Tuning a nanobody against caltractin

The binder covers a surface of caltractin where several helices and their loops meet the C-terminal tail, mixing hydrophobic side chains with charged ones. This caltractin, from Fungi incertae sedis, belongs to a family of calcium-binding proteins. Every structure and binding effect here is computed, not measured.

Target sequence: MMTNVKSYKASKNTSSKPRRNELTAEQKQEIREAFDLFDTDGSGTIDLKELKVAMRALGFEPKKDEVKKLIAEIDKNGSGTIDFNEFLELMTAKMEEILKAFRLFDDDNTGKISFKNLKRVAKELGENLTDEEIQEMIDEADKDGDGEINEEEFLRVMKKTSLY

Starting nanobody: EVQLVESGGGLVQPGGSLRLSCAASGRTGGLYAYGWFRQAPGQEREFVALIRLVEDNTDYSDSAKGRFTISRDNAKNTVYLQMNSLKPEDTGVYFCAAAKILSTAGEYWGQGTQVTVSS

Residues are numbered sequentially along each chain, with no antibody numbering scheme. Mutations are always in the binder, and each mutant is compared with the baseline, the best design so far.

1. Problem: How do D to Y at position 59 and A to H at position 99 affect binding strength? Solution: Predicted binding strength decreases. In CDR2, D59 forms a salt bridge with target K69, whereas tyrosine only grazes target E97. In CDR3, H99 rests on target T161 and L163 just as alanine does. The lost charge pair is a plausible cause, though neither mutation is tested alone. The starting design remains the baseline.

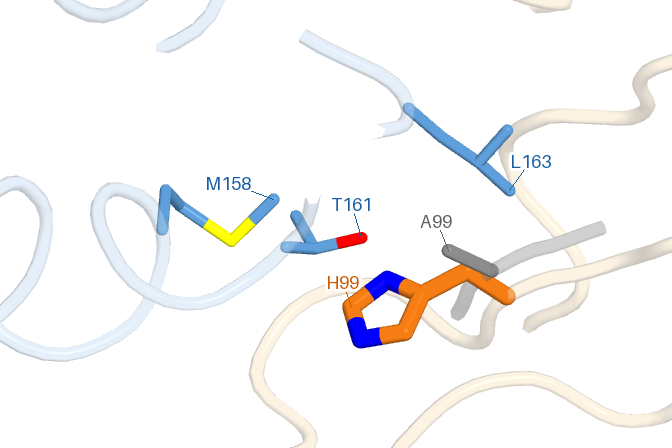
A to H at position 99 near target M158, T161 and L163, with the old side chain gray, the new one orange and target residues blue. Dashes in these pictures mark polar contacts in a single prediction; a bond that most other predictions lack is treated as absent in the text.

2. Problem: True or false: E to P at position 107 would cost the binder some binding. Solution: False; predicted binding is retained. This CDR3 glutamate pairs with target K63, hydrogen bonds to T161 and S162, and leans on L163. Proline keeps only a faint touch on L163, but the pose shifts and binder D59 gains a hydrogen bond to target Y164, which may compensate. The mutation is not kept.

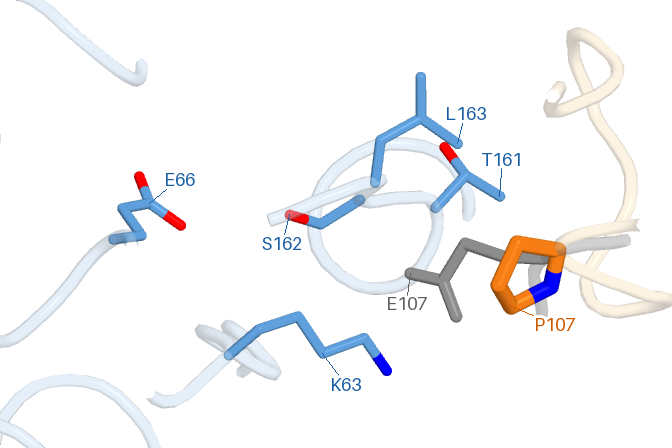
E to P at position 107, with target K63, T161, S162 and L163.

3. Problem: Is the mutant with L to R at position 31 and D to Y at position 59 a poorer binder than the baseline? Solution: Yes, it is predicted to be far poorer. In the baseline, L31 of CDR1 just brushes target E127 and D59 pairs with target K69. Tyrosine cannot make that salt bridge, but the mutant has no reliable pose, so the blame cannot be divided. Both mutations are dropped.

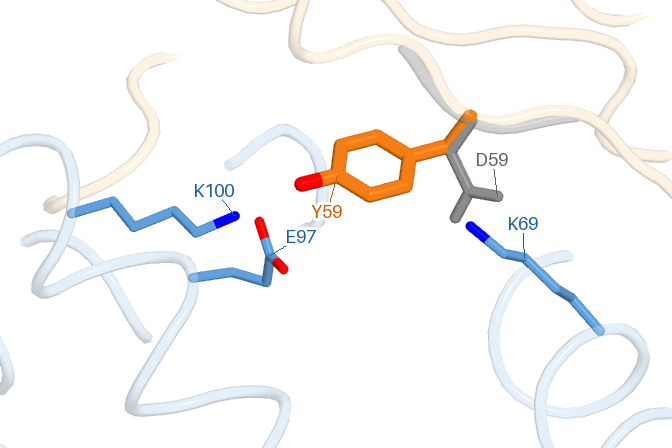
D to Y at position 59, laid onto the baseline pose, with target K69, E97 and K100.

4. Problem: How would you rate D to E at position 59 together with E to P at position 107? Solution: Beneficial, the prediction says. E59 keeps the salt bridge to target K69 and still sits near the like-charged E73. P107 trades polar bonds for packing against target K63, S162 and L163, while binder I101 loses target F154. Since proline alone is neutral, the gain seems to need E59, whose extra length may ease the reach to the lysine. This mutant becomes the baseline.

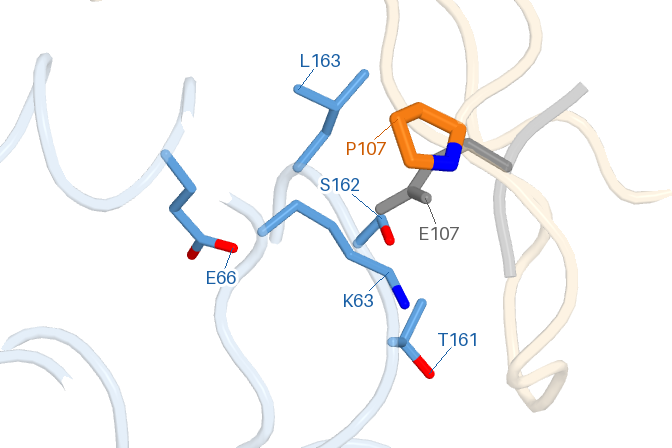
E to P at position 107, with target K63, E66, S162 and L163.

5. Problem: What are G to T at position 30, L to I at position 50 and I to L at position 101 likely to do to binding? Solution: They are predicted to diminish it greatly. Position 30 swaps a backbone hydrogen bond to target E127 for contact with M137. I50 adds target Y164 to L163, while L101 keeps target F105 and M158 but loses M137. In the framework, F37 and R45 lose target D65, and E44 loses its salt bridge to target K68. These modest changes may together unseat the binder, and none is kept.

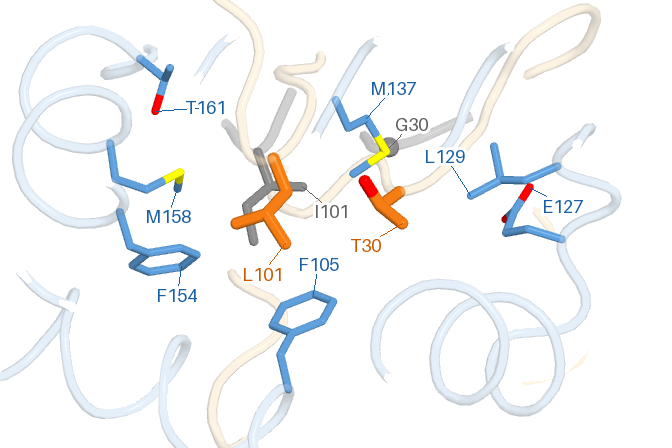
I to L at position 101 and G to T at position 30, with target F105, E127, M137 and M158.

6. Problem: Identify the impact of R to K at position 52 on binding strength. Solution: Computed binding strength goes down. This CDR2 arginine lies against target Y164, though close to the like-charged K69. Lysine gains a salt bridge with target E97 but leaves the tyrosine. Arginine's flat guanidinium group suits an aromatic neighbor, and that contact appears to be worth more than the new charge pair. R52 stays.

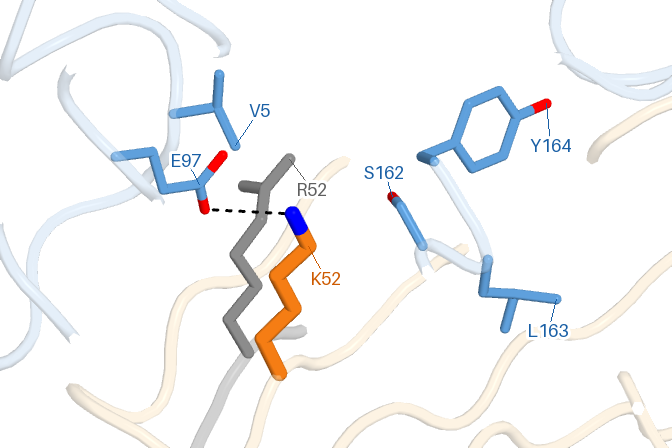
R to K at position 52, with target E97, L163 and Y164.

7. Problem: True or false: V to W at position 54, S to P at position 103 and P to F at position 107 would weaken binding. Solution: True; the predicted loss is large, and no trustworthy pose emerges. In the baseline, V54 touches target L104, the S103 backbone hydrogen bonds to target T161, and P107 sits on target K63, S162 and L163. The aromatic rings may be too bulky, and proline restricts the backbone and removes its NH. None of these changes is isolated or kept.

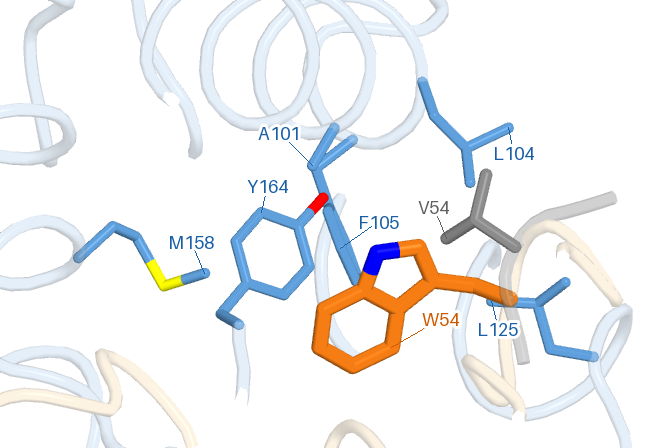
V to W at position 54, laid onto the baseline pose, with target A101, L104, F105 and Y164.

8. Problem: Does V to T at position 54 make a poorer binder than the baseline? Solution: No, a better one is predicted. Threonine gives up valine's contact with target L104 and only skims L125, so its own contacts do not explain the gain. Its CDR2 neighbors might: L53 settles onto target A101 and L104, and R52 gains a hydrogen bond to the target L163 backbone. T54 joins the baseline.

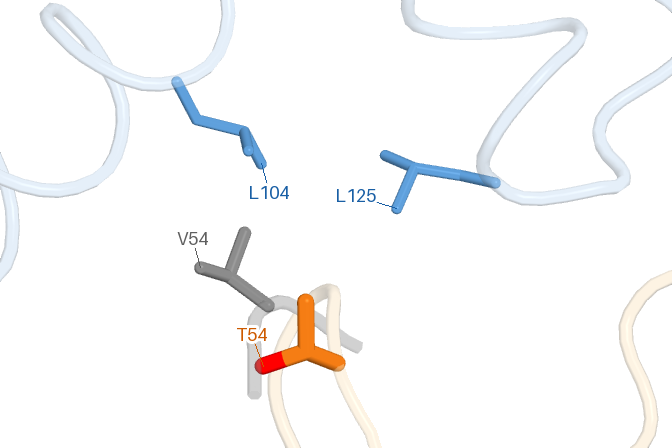
V to T at position 54, with target L104 and L125.

9. Problem: Rate Y to V at position 32 as a change to binding. Solution: Very harmful, according to the prediction. This CDR1 tyrosine packs against target M158 and Y164, and with valine the model finds no dependable pose. A short, branched side chain probably cannot fill the space that the ring occupies. As the only mutation, it marks position 32 as a likely anchor. The baseline keeps Y32.

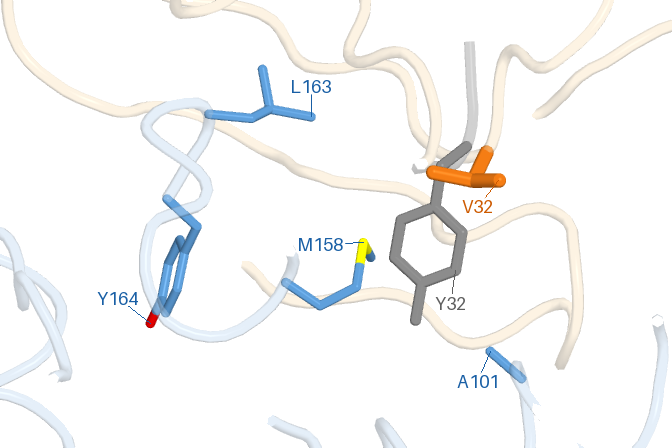
Y to V at position 32, with target A101, M158, L163 and Y164.

10. Problem: What should we expect from K to Q at position 100 with T to A at position 104? Solution: Much weaker binding is predicted. The original CDR3 residues make only light contact, K100 with target T161 and T104 with target E140 and K160. Q100 now packs against target M137 and A104 against E140, but the pose moves. Despite some new contacts elsewhere, binder G30, Y32 and A33 lose target E127, Y164 and L163, respectively. That loosening of CDR1 may be the cost, and both mutations are discarded.

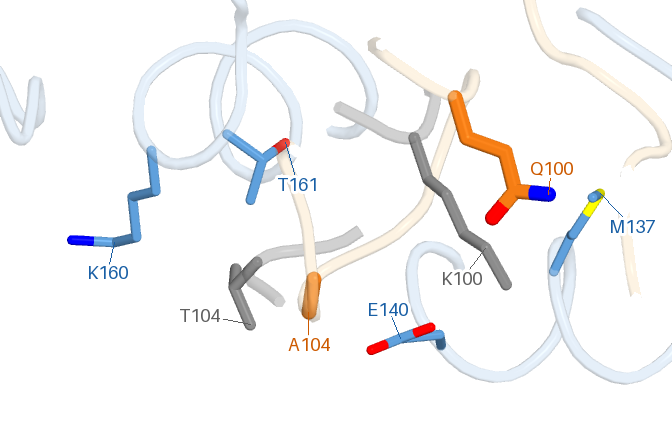
T to A at position 104 and K to Q at position 100, with target M137, E140, K160 and T161.

11. Problem: With T54 in place, what is the impact of R to K at position 52? Solution: Predicted binding strength falls sharply. Arginine here packs against target Y164 and hydrogen bonds to the backbone of L163 and Y164. Lysine again exchanges the tail for a salt bridge with target E97, and binder Y32 also loses target Y164. Gains elsewhere, including binder F37 on that tyrosine, do not make up for it. Positive charge alone seems insufficient, so R52 remains.

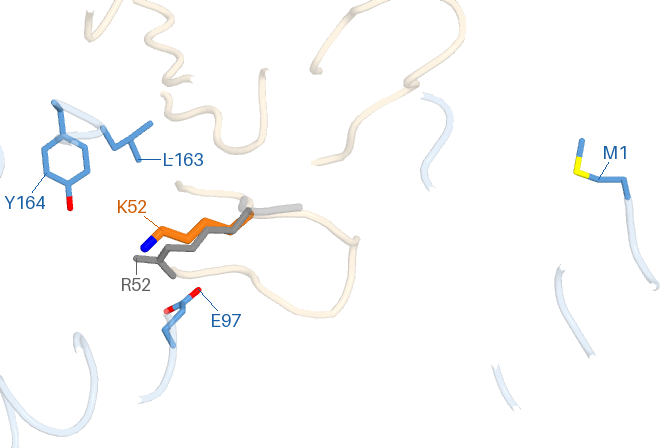
R to K at position 52, with target E97, L163 and Y164.

12. Problem: True or false: Y to F at position 32, T to V at position 54 and E to P at position 55 would cost some binding. Solution: False; the binder is predicted to gain. F32 moves from target M158 and Y164 to pack against F105, L125 and E127. The restored V54, where threonine made little contact, covers target A101, L104 and F105, and both F32 and V54 make backbone hydrogen bonds to target Y164. P55 rests on target E97, K100 and A101, where glutamate had no steady partner. Broader nonpolar packing plausibly outweighs losses such as the hydrogen bond from binder G30 to target E127. The three mutations share the credit and enter the baseline.

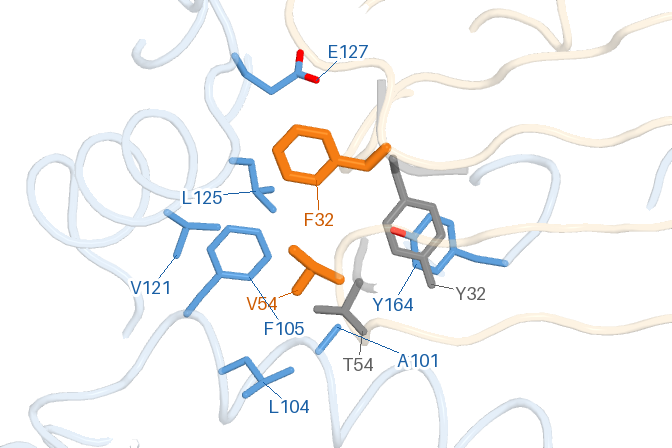
Y to F at position 32 and T to V at position 54, with target A101, L104, F105, L125 and Y164.

13. Problem: Do A to L at position 33, A to F at position 99 and I to Y at position 101 give a poorer binder? Solution: Yes, much poorer in the model. F99 adds target T161 to its contacts with S162 and L163, but L33 and Y101 both lose target Y164. Binder L50 also loses target L163, and S103 its hydrogen bond to target T161. All three side chains are larger, which suggests crowding around the tail. The baseline stands.

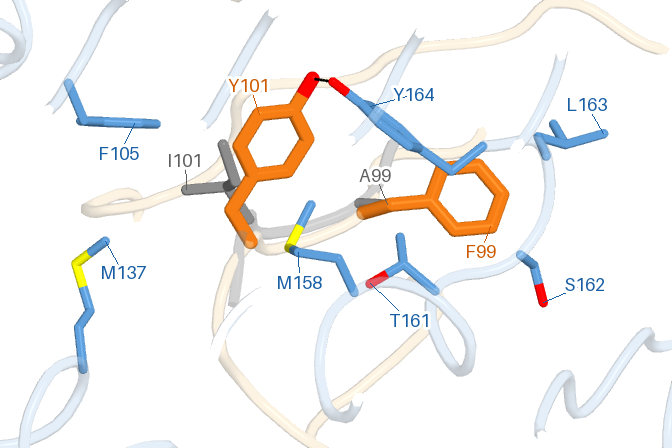
I to Y at position 101 and A to F at position 99, with target F105, M158, L163 and Y164.

14. Problem: How do P to H at position 55, L to M at position 102 and S to A at position 103 rate? Solution: Strongly harmful, by prediction, with no credible pose. In the baseline, P55 lies on target E97, K100 and A101, L102 nestles among target M137, F154, V157 and M158, and the S103 backbone bonds to target T161. Losing proline's rigidity or leucine's branched shape could matter, but the cause is unresolved. None is carried forward.

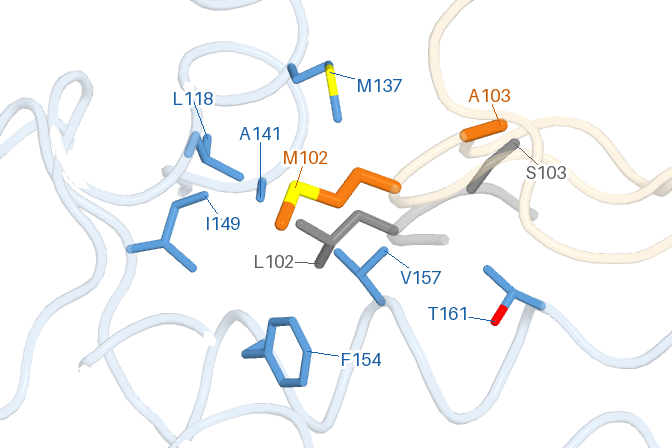
L to M at position 102 and S to A at position 103, with target M137, F154, V157 and T161.

15. Problem: What are F to R at position 32, I to Q at position 101 and T to W at position 104 likely to do? Solution: Binding is expected to diminish greatly, and the model cannot place the binder with confidence. F32 and I101 both contact target F105, so charged or polar replacements probably suit this greasy patch poorly. Tryptophan also adds bulk where T104 only brushes target E140 and K160. All three are set aside.

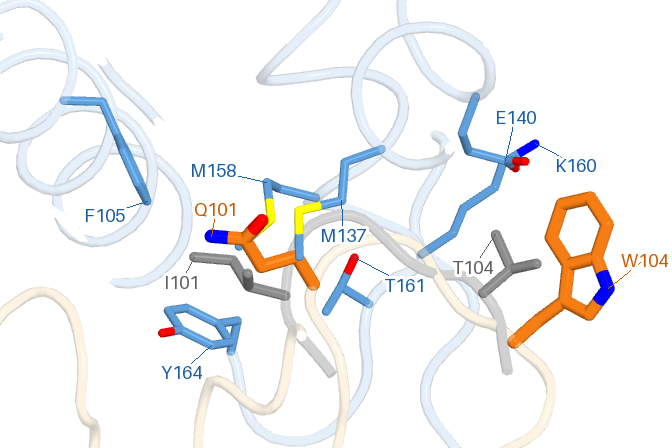
T to W at position 104 and I to Q at position 101, laid onto the baseline pose, with target F105, E140, M158 and K160.

16. Problem: Identify the effect of G to N at position 106 on binding strength. Solution: Predicted strength is essentially unaffected. The G106 backbone hydrogen bonds to target S162, while asparagine only grazes S162 and K63. Binder A105 picks up a backbone bond to S162 and T104 settles against target K160, so CDR3 seems to compensate. The baseline keeps glycine.

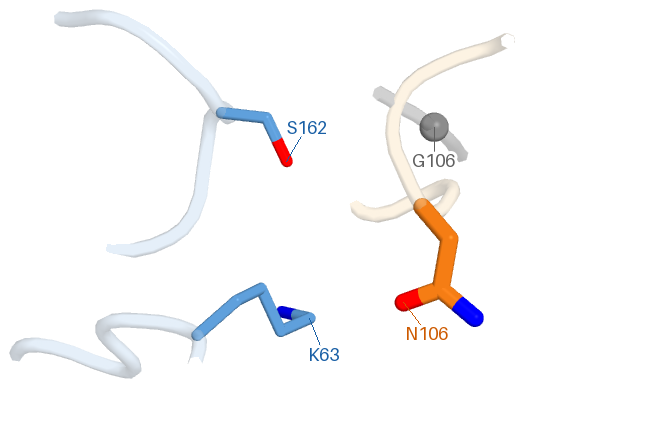
G to N at position 106, with target K63 and S162.

17. Problem: True or false: E to N at position 59 with L to V at position 102 would reduce binding. Solution: True, and the predicted drop is large. Neutral N59 replaces the salt bridge to target K69 with a faint contact. The shorter V102 keeps target M137 and F154 but no longer reaches V157 or M158. Binder R52 also loses its salt bridge to target E97. Either mutation could be responsible, and neither is kept.

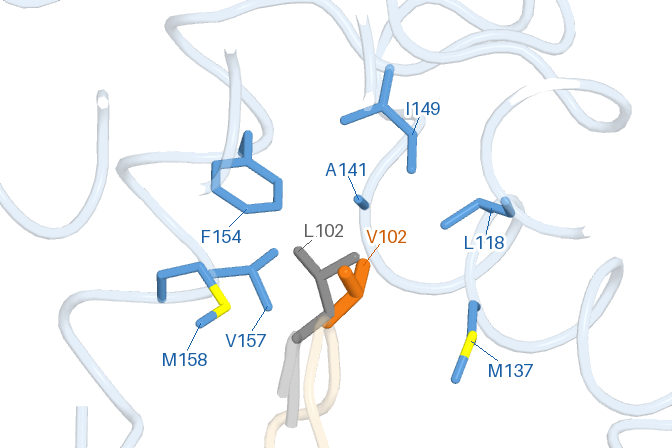
L to V at position 102, with target M137, F154, V157 and M158.

The best design overall is mutant 12, predicted to bind far better than the start and with a confidently modelled interface. It carries Y to F at position 32, E to P at position 55, D to E at position 59 and E to P at position 107, with position 54 back to valine.

Final nanobody: EVQLVESGGGLVQPGGSLRLSCAASGRTGGLFAYGWFRQAPGQEREFVALIRLVPDNTEYSDSAKGRFTISRDNAKNTVYLQMNSLKPEDTGVYFCAAAKILSTAGPYWGQGTQVTVSS

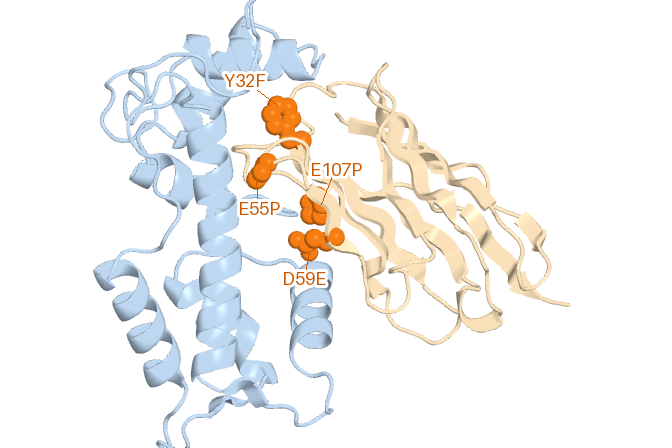
The final complex, with the target pale blue, the binder pale orange and side chains that differ from the start as orange spheres.

So what does this target want? The predictions favor nonpolar side chains on its hydrophobic surface: an aromatic ring at binder position 32 near target F105, isoleucine at 101 against target F105 and M158, and leucine at 102 between target M137 and F154. Valine at 54 and proline at 55 extend this packing over target A101, although threonine does better than valine before positions 32 and 55 change.

Around the target's tail, they favor arginine at binder position 52 against target Y164, small residues at 33 and 99, and CDR3 backbone hydrogen bonds to target T161 and S162. At the edge, they favor an acid at 59 facing target K69, best as glutamate alongside proline at 107, and intact framework contacts with target D65 and K68.

The clearest things to avoid are valine at 32 and lysine at 52. On evidence from combined mutations only, the predictions also disfavor removing the charge at 59, shortening 102, putting polar residues on the hydrophobic patch and adding bulk beside the tail.